# Substitutions in a nanobody against a GIY-YIG domain protein

The target is a GIY-YIG catalytic domain-containing protein from an unclassified Curtobacterium.

Target sequence: MSALPSAARPEDVLARAVGDAVQVLNGQLRRAGAADVPNAPGLYAIWADGAVTEQLGIGSQGRAAPIYIGKAERSLRDRDLRAHFGVDGAKVRSGSSTLRRSLSALLADELELRPVPRGKTASDASKGFSLHPEDEGRLSTWMQDRLELATWALPVGLGIRLGDVESRVIRHWDPPLNIVHAPTSRTALRAARAALRFRAHDTIP

Starting nanobody, numbered sequentially along the chain: EVQLVESGGGLVQAGGSLRLSCVASGITISGNNLAWYRQPPGNERDWVATISGGLIVYADSVKGRFTVSRDNAKNTLYLQMNSLEPEDTATYYCWDNNNQIWGQGTLVTVSS

A model of the two together, with the target as the first chain:
């Protein structure tokens, strides 16, 4: 007897997709370095070993959990390799990447990252930050050397929103670099990002 | 070296049945998200069905007539097509979502 009725309910489809995403993002598809990344929408997981998590100050009971979960609505390849990791000569600006801003905040002193105002329109500490161009390259190199990427391409035809899968996967793993949808408050991470933002603007009265 | 090879296509009368096979080599498809697509003559490639873990989902146009199954021991994905209609005429492709690869296709022609 089949476990599902002839017309699968939307919540059953979502729950199975979440389970599949967790399995794929956790195990046999965990790839290091320049792994071939799908040119498709989906989720990605950033993995790090114990040395990296200690360096970032984000120790976790779930060392078998990724440090970050994200989604790409159009292309995992463009989002991960080009926008986040800066491979293939892609121009990268940390101001456009929540992942990079968080890593910048946690690695600023160790990698000597110099925060700058975000573009010419960012004149206030509350507006955000990027890194000096040379330091963007240094962060990209660190990410390429120290982080691992796993991806899950969204299967066609499920009729579910990618964001719904993302939020459930984030709740499942509670990754230390995720703020939105995370079960645990990220007060320390937010504070670190705010401090780096203030340094970028150097406008404290 | 890594490929998906479909077979089982051919000419069939309306109301008839066919069983398509997609054999993987160079990769293991057990546990992968797999799908069948079809491309009618002169048209875009259309999604037919997906198998993802224990989940199987069908396009409305084929629901109740087509059945997807998988034999992990034979590294093979199947599509059983019953009650075929002329509108089912197409080249059928299997797709491995995890590895992002297409098969070469097998032609199904349904005559009235």
């Amino acid at each position: 007897m089949s476990a599902l009725p002839s017309a699968a309910r939307p919540e059953d489809v979502l729950a199975r997709a979440v389970g599949d995403a967790v399995q794929v993002l956790n195990g046999q598809l965990r790839r290091a370095g320049a792994a071939d990344v799908p040119n498709a929408p989906g989720l990605y997981a950033i993995w790090a070993d114990g040395a990296v998590t200690e360096q970032l100050g984000i120790g976790s009971q779930g060392r078998a959990a990724p440090i970050y979960i994200g989604k790409a609505e159009r292309s995992l390849r463009d989002r991960d390799l080009r926008a986040h990791f800066g491979v293939d000569g892609a121009k990268v600006r940390s101001g456009s990447s929540t992942l990079r801003r968080s890593l910048s905040a946690l690695l600023a002193d160790e990698l000597e990252l110099r925060p700058v105002p975000r573009g010419k329109t960012a004149s206030d500490a509350s507006k955000g930050f990027s890194l000096h161009p040379e330091d963007e390259g240094r962060l990209s190199t660190w990410m390429q050397d120290r982080l691992e990427l796993a991806t899950w391409a969204l299967p066609v035809g499920l009729g579910i929103r990618l964001g719904d899968v993302e939020s459930r996967v984030i709740r499942h793993w509670d990754p230390p670099l995720n703020i939105v949808h995370a079960p645990t408050s990220r007060t320390a991470l937010r504070a670190a990002r705010a401090a780096l933002r203030f340094r970028a603007h150097d406008t404290i009265p | 070296e890594v490929q998906l090879v479909e077979s089982g296509g051919g000419l069939v009368q309306a109301g008839g049945s066919l069983r398509l096979s997609c054999v993987a080599s160079g990769i293991t498809i057990s546990g992968n998200n797999l799908a069948w697509y079809r491309q009618p003559p002169g048209n875009e490639r259309d999604w037919v069905a997906t198998i993802s873990g224990g989940l199987i989902v069908y396009a409305d146009s084929v629901k109740g007539r087509f059945t997807v199954s998988r034999d992990n021991a034979k590294n093979t994905l199947y599509l059983q097509m019953n009650s075929l209609e002329p509108e089912d005429t197409a080249t059928y492709y299997c797709w491995d979502n995890n590895n992002q690869i297409w098969g070469q296709g097998t032609l199904v022609t349904v005559s009235s």

Every structure and binding effect described here is computed rather than measured.

## N97M

Is it true, as my colleague thinks, that the N97M variant is predicted to bind the target more poorly than the starting design?

Yes, the prediction sides with your colleague, and by a wide margin. Binder N97, in CDR3, donates or accepts a hydrogen bond at the backbone of target A153. Methionine has no amide to do that job, and the variant has no reliable placement on the target. The lost bond is a plausible cause. The starting design remains the reference, the best design so far, on which each new variant is built.

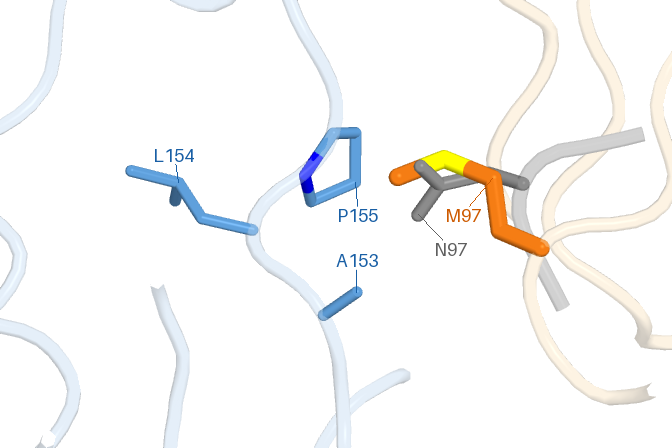
N97M beside target A153, L154 and P155, with the old side chain in gray, the new one in orange and target residues in blue. These views use one predicted model apiece and draw its polar contacts as dashes; the discussion ignores those that don't recur across predictions.

## S52R

Might you tell me whether S52R is expected to make the nanobody a weaker binder?

Yes, it is predicted to be much weaker. Binder S52, in CDR2, forms a hydrogen bond with target D20. Arginine might seem a natural partner for an aspartate, but no dependable complex emerges. The site may have room for serine's short side chain and too little for a long one, whatever its charge.

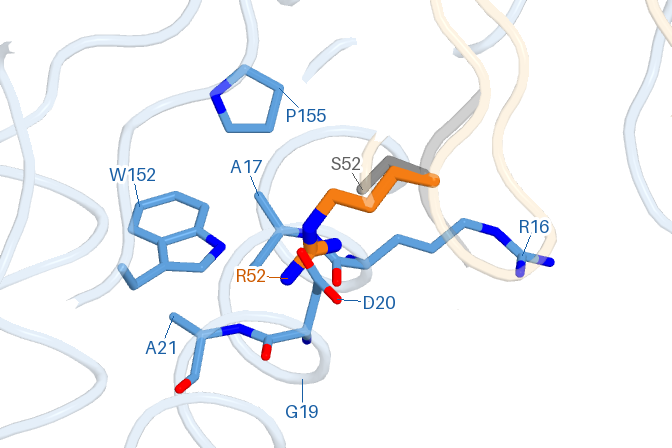
S52R laid onto the reference pose, near target R16, D20, W152 and P155.

## L55G

So if I introduce L55G, does predicted binding go down?

Yes, it drops sharply in the prediction. Binder L55, in CDR2, rests against target V13 and R16, and with glycine there the nanobody has no clear docking position. Glycine removes the nonpolar side chain and also makes the backbone more flexible, so either effect could be responsible.

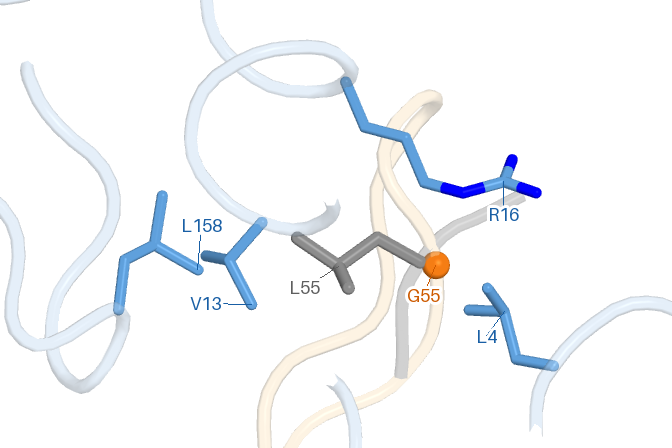
L55G laid onto the reference pose, with target L4, V13, R16 and L158.

## S52R and G54L

How do S52R and G54L together change affinity for the target?

They are predicted to lower it greatly. In the reference, binder S52 bonds to target D20, while its CDR2 neighbour G54 only grazes target R16. The variant cannot be placed with any certainty. Since S52R does comparable damage alone, this result says little about leucine at 54, except that it does not rescue the arginine.

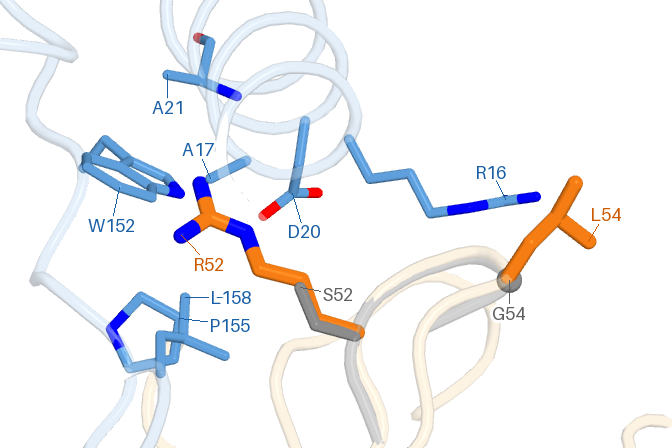
S52R and G54L laid onto the reference pose, near target R16, D20, W152 and P155.

## V57T

My colleague expects V57T to bind more poorly than the reference. Would you agree?

Yes, its computed binding is far poorer. Binder V57, in CDR2, makes only light contact with target G157 and L158, yet the threonine variant yields no trustworthy complex. Threonine has nearly the shape of valine, with a hydroxyl in place of a methyl, so the added polarity may be unwelcome. Such faint contacts do not explain the size of the loss.

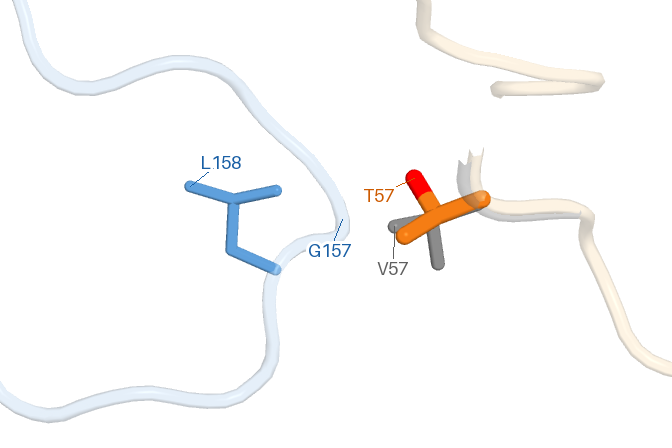
V57T laid onto the reference pose, beside target G157 and L158.

## N33T and N97W

I was wondering whether N33T with N97W makes for a weaker binder in the prediction.

Yes, the modelled binder is much weaker. Binder N33, in CDR1, lies against target P155, and binder N97 bonds to the backbone of target A153. With a branched threonine and a bulky tryptophan in their places, no convincing arrangement is found. Both substitutions remove an amide facing the same stretch of the target, and their effects cannot be separated.

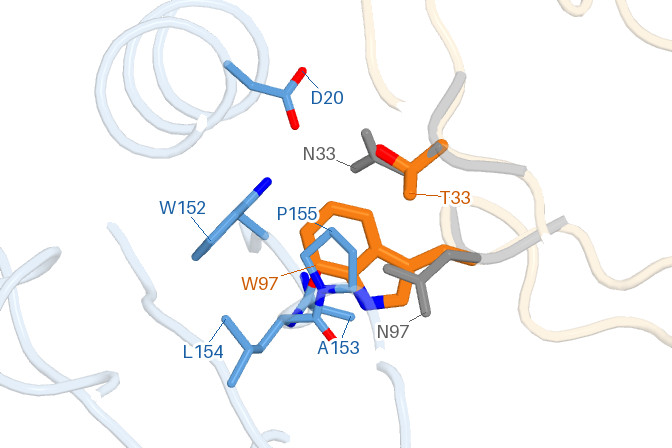
N33T and N97W laid onto the reference pose, near target W152, A153, L154 and P155.

## G54D and V57T

If I introduce G54D along with V57T, does modelled binding go down?

Yes, it is predicted to fall steeply. In the reference, binder G54 brushes target R16, and binder V57 brushes target G157 and L158. An aspartate could in principle pair with that arginine, but there is no reliable complex in which to look for a salt bridge. V57T is already very costly by itself, so the effect of G54D remains unknown.

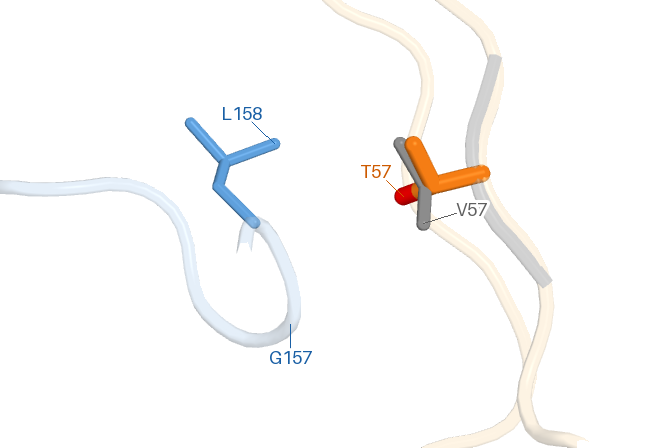
V57T from this variant laid onto the reference pose, with target G157 and L158.

## S52K and Q100I

What do S52K and Q100I do to affinity for the target?

The expected affinity is much lower. The substitutions replace binder S52, which bonds to target D20, and binder Q100 in CDR3, which sits against target P38. The resulting nanobody has no well-defined position. Lysine is long and positive like arginine, so it may meet the same difficulty at 52, although Q100I could contribute too.

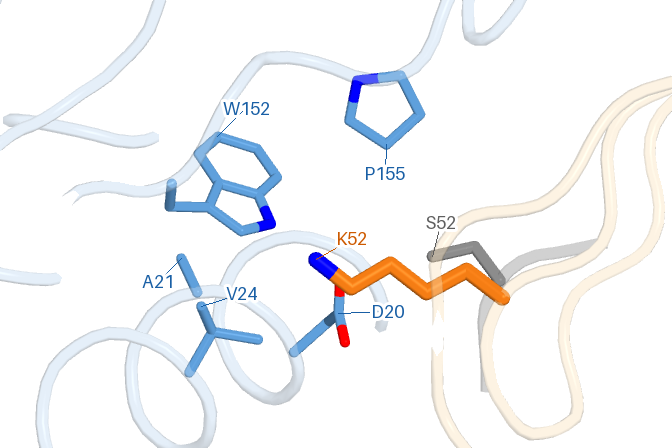
S52K laid onto the reference pose, near target D20, A21, V24, W152 and P155.

## V57N

Is it true, as my colleague suspects, that V57N is modelled to bind more poorly than the reference?

Yes, it is predicted to bind far more poorly. Binder V57 skims target G157 and L158, whereas the asparagine variant cannot be docked dependably. Threonine and asparagine differ in shape but are both polar, which suggests that this position prefers a nonpolar side chain. The starting design is still the reference.

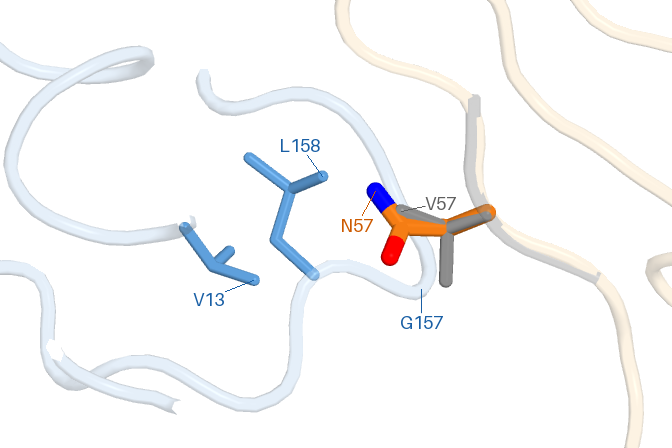
V57N laid onto the reference pose, beside target V13, G157 and L158.

## N97Q

Could you tell me whether N97Q is expected to make this a weaker binder?

It is predicted to be stronger, in fact. Glutamine keeps asparagine's amide and carries it one methylene farther out. Where binder N97 bonds to the backbone of target A153, Q97 bonds to the backbone of target L154. The nanobody also shifts on the target, so that binder W95 gains contact with target V156 while framework residue W47 loses it.

Methionine is similar in length and fares badly here, so the benefit probably depends on having an amide at the longer reach. N97Q is carried forward, and this variant becomes the reference.

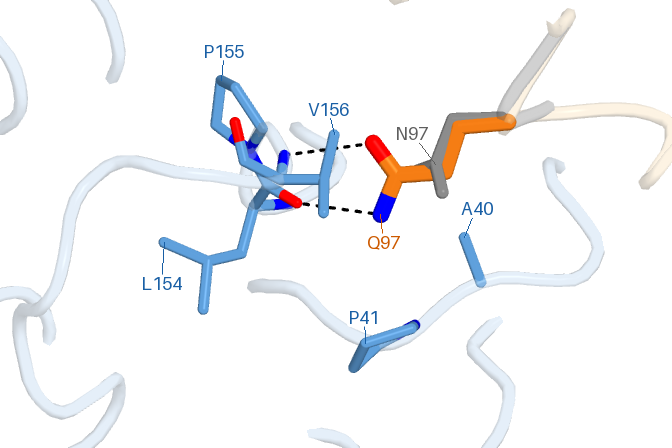
N97Q with the old binder laid onto the new pose, near target A40, P41, L154, P155 and V156.

## S52E

So if I now introduce S52E, does predicted binding go down?

Yes, the computed drop is large. In the new reference, binder S52 rests against target P155, and replacing it with glutamate leaves no credible complex. Repulsion from nearby target D20 is possible. However, positively charged arginine also does badly at this position in the starting design, so excess length is the simpler explanation for both.

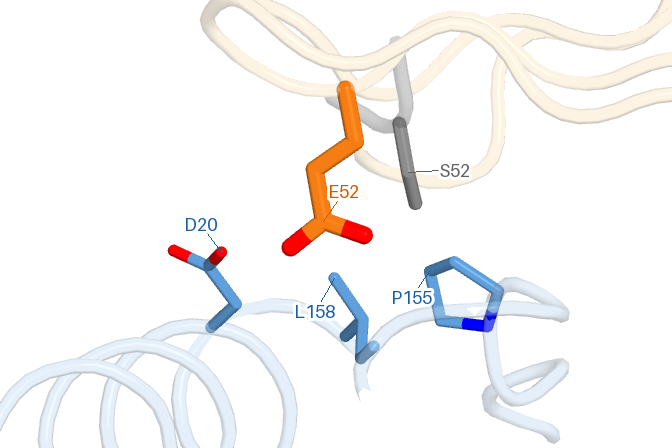
S52E beside target D20, P155 and L158.

## Q97V

How does Q97V change affinity for the target?

It lowers the predicted affinity a great deal. Binder Q97 reaches the backbone of target L154 with a hydrogen bond, which valine's short, branched hydrocarbon side chain cannot make. The variant's placement is uncertain, as with methionine, supporting the idea that position 97 needs an amide.

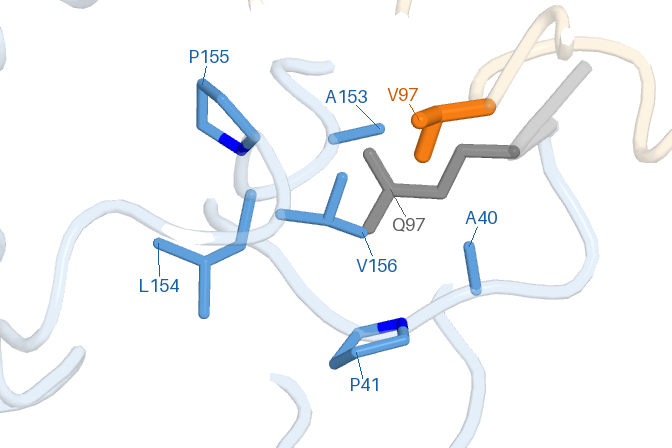
Q97V near target A40, P41 and A153 through V156.

## I56E and Q97R

My colleague expects I56E with Q97R to bind more poorly than the reference. What is your opinion?

The prediction agrees, putting it far below the reference. Binder I56, in CDR2, has only a glancing contact with target R16, and binder Q97 bonds to the backbone of target L154. With both residues charged, no reliable complex is found. Arginine can donate hydrogen bonds, but may be too large to stand in for glutamine. Neither substitution is tested alone, so either could account for the loss.

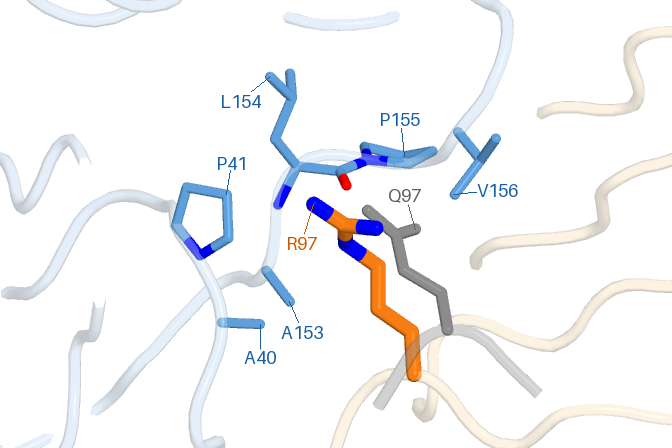
Q97R near target A40, P41 and A153 through V156.

## S52G and G54L

I was wondering whether S52G together with G54L weakens the modelled binding.

No, the pair is predicted to strengthen it. Binder position 52 gives up its contact with target P155 and, as glycine, just brushes target M1. Position 54 goes from grazing target R16 to laying a leucine against target D20 and Q23, while its backbone forms a hydrogen bond with D20. Elsewhere, binder L55 gains contact with target D20, and binder Q100 with target N39.

The same leucine appears in a much poorer variant alongside R52, though that one also lacks Q97. A tiny residue at 52 may let CDR2 settle against the target helix, where L54 adds contact surface, but the credit belongs to the pair. Both substitutions join N97Q in the reference.

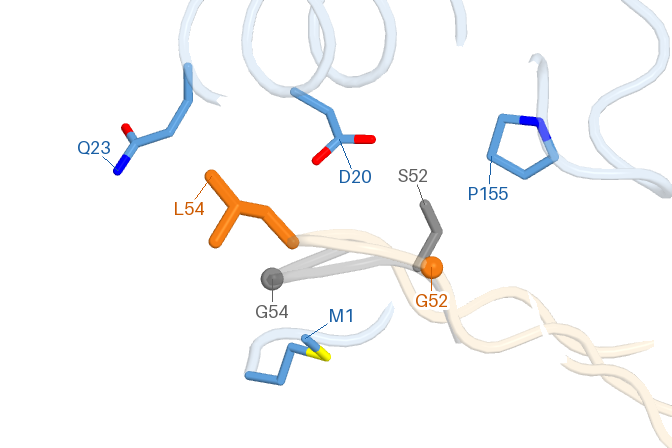
S52G and G54L with target M1, D20, Q23 and P155.

## N33T and I56E

If I introduce N33T and I56E, does computed binding go down?

Yes, it is predicted to drop a long way. In the current reference, binder N33 lies against target P155 and bonds to the backbone of target A153. Threonine keeps the proline contact but loses the bond. Binder I56 now nestles against target M1 and A3 and shares a backbone-to-backbone hydrogen bond with target L4, whereas E56 merely grazes target R16. Binder Q97 also loses contact with target A40.

Threonine may lack the reach of the amide, and glutamate may be ill suited to the target's largely nonpolar N-terminal residues. Their shares of the loss cannot be told apart, and neither is kept.

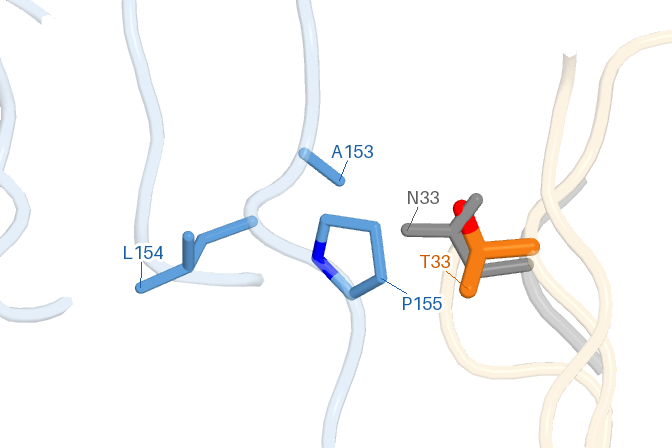
N33T beside target A153, L154 and P155.

## The design with S52G, G54L and N97Q

Which design comes out best overall?

It is the one carrying S52G, G54L and N97Q. It is predicted to bind far better than the starting nanobody, and its interface is modelled with confidence.

Final sequence: EVQLVESGGGLVQAGGSLRLSCVASGITISGNNLAWYRQPPGNERDWVATIGGLLIVYADSVKGRFTVSRDNAKNTLYLQMNSLEPEDTATYYCWDQNNQIWGQGTLVTVSS

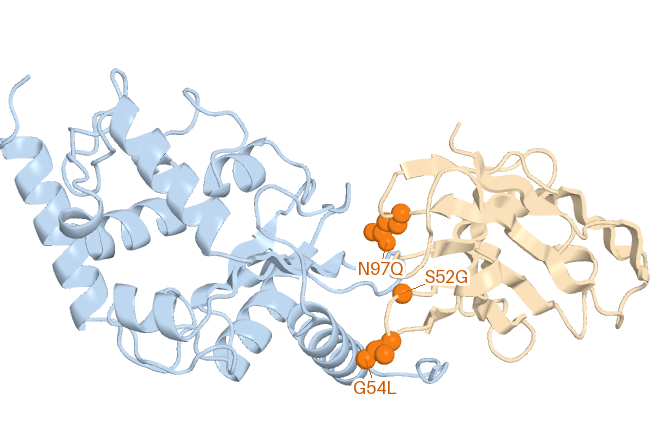
The whole final complex, with the target in pale blue, the binder in pale orange and the side chains that differ from the start as orange spheres.

## What does this target want from a binder?

The predictions favor amides facing the target's backbone from A153 to V156. Glutamine is the best residue tried at binder position 97, bonding to the backbone of target L154 and V156 in the final design, while binder N33 bonds to that of A153. Binder T50 adds a hydrogen bond to the backbone of V156, and binder W95 and W47 lie against target V156 and G157, respectively.

In CDR2, they favor a small residue at 52 followed by a nonpolar run from 54 to 57. With G52 in place, binder L54 and L55 cover the target helix between R16 and Q23, I56 meets the target's N-terminus, and V57 rests on target L158. Around the edges, binder Y58 touches target A3, K63 bonds to target S6, and N98 and Q100 engage the target loop around N39, though none of these four is varied alone.

The predictions argue against long, charged residues at 52, glycine at 55, polar residues at 57 and giving up the amide at 97. N33T, G54D, I56E and Q100I appear only in combinations that fare badly, so they call for caution, but their individual effects remain unresolved.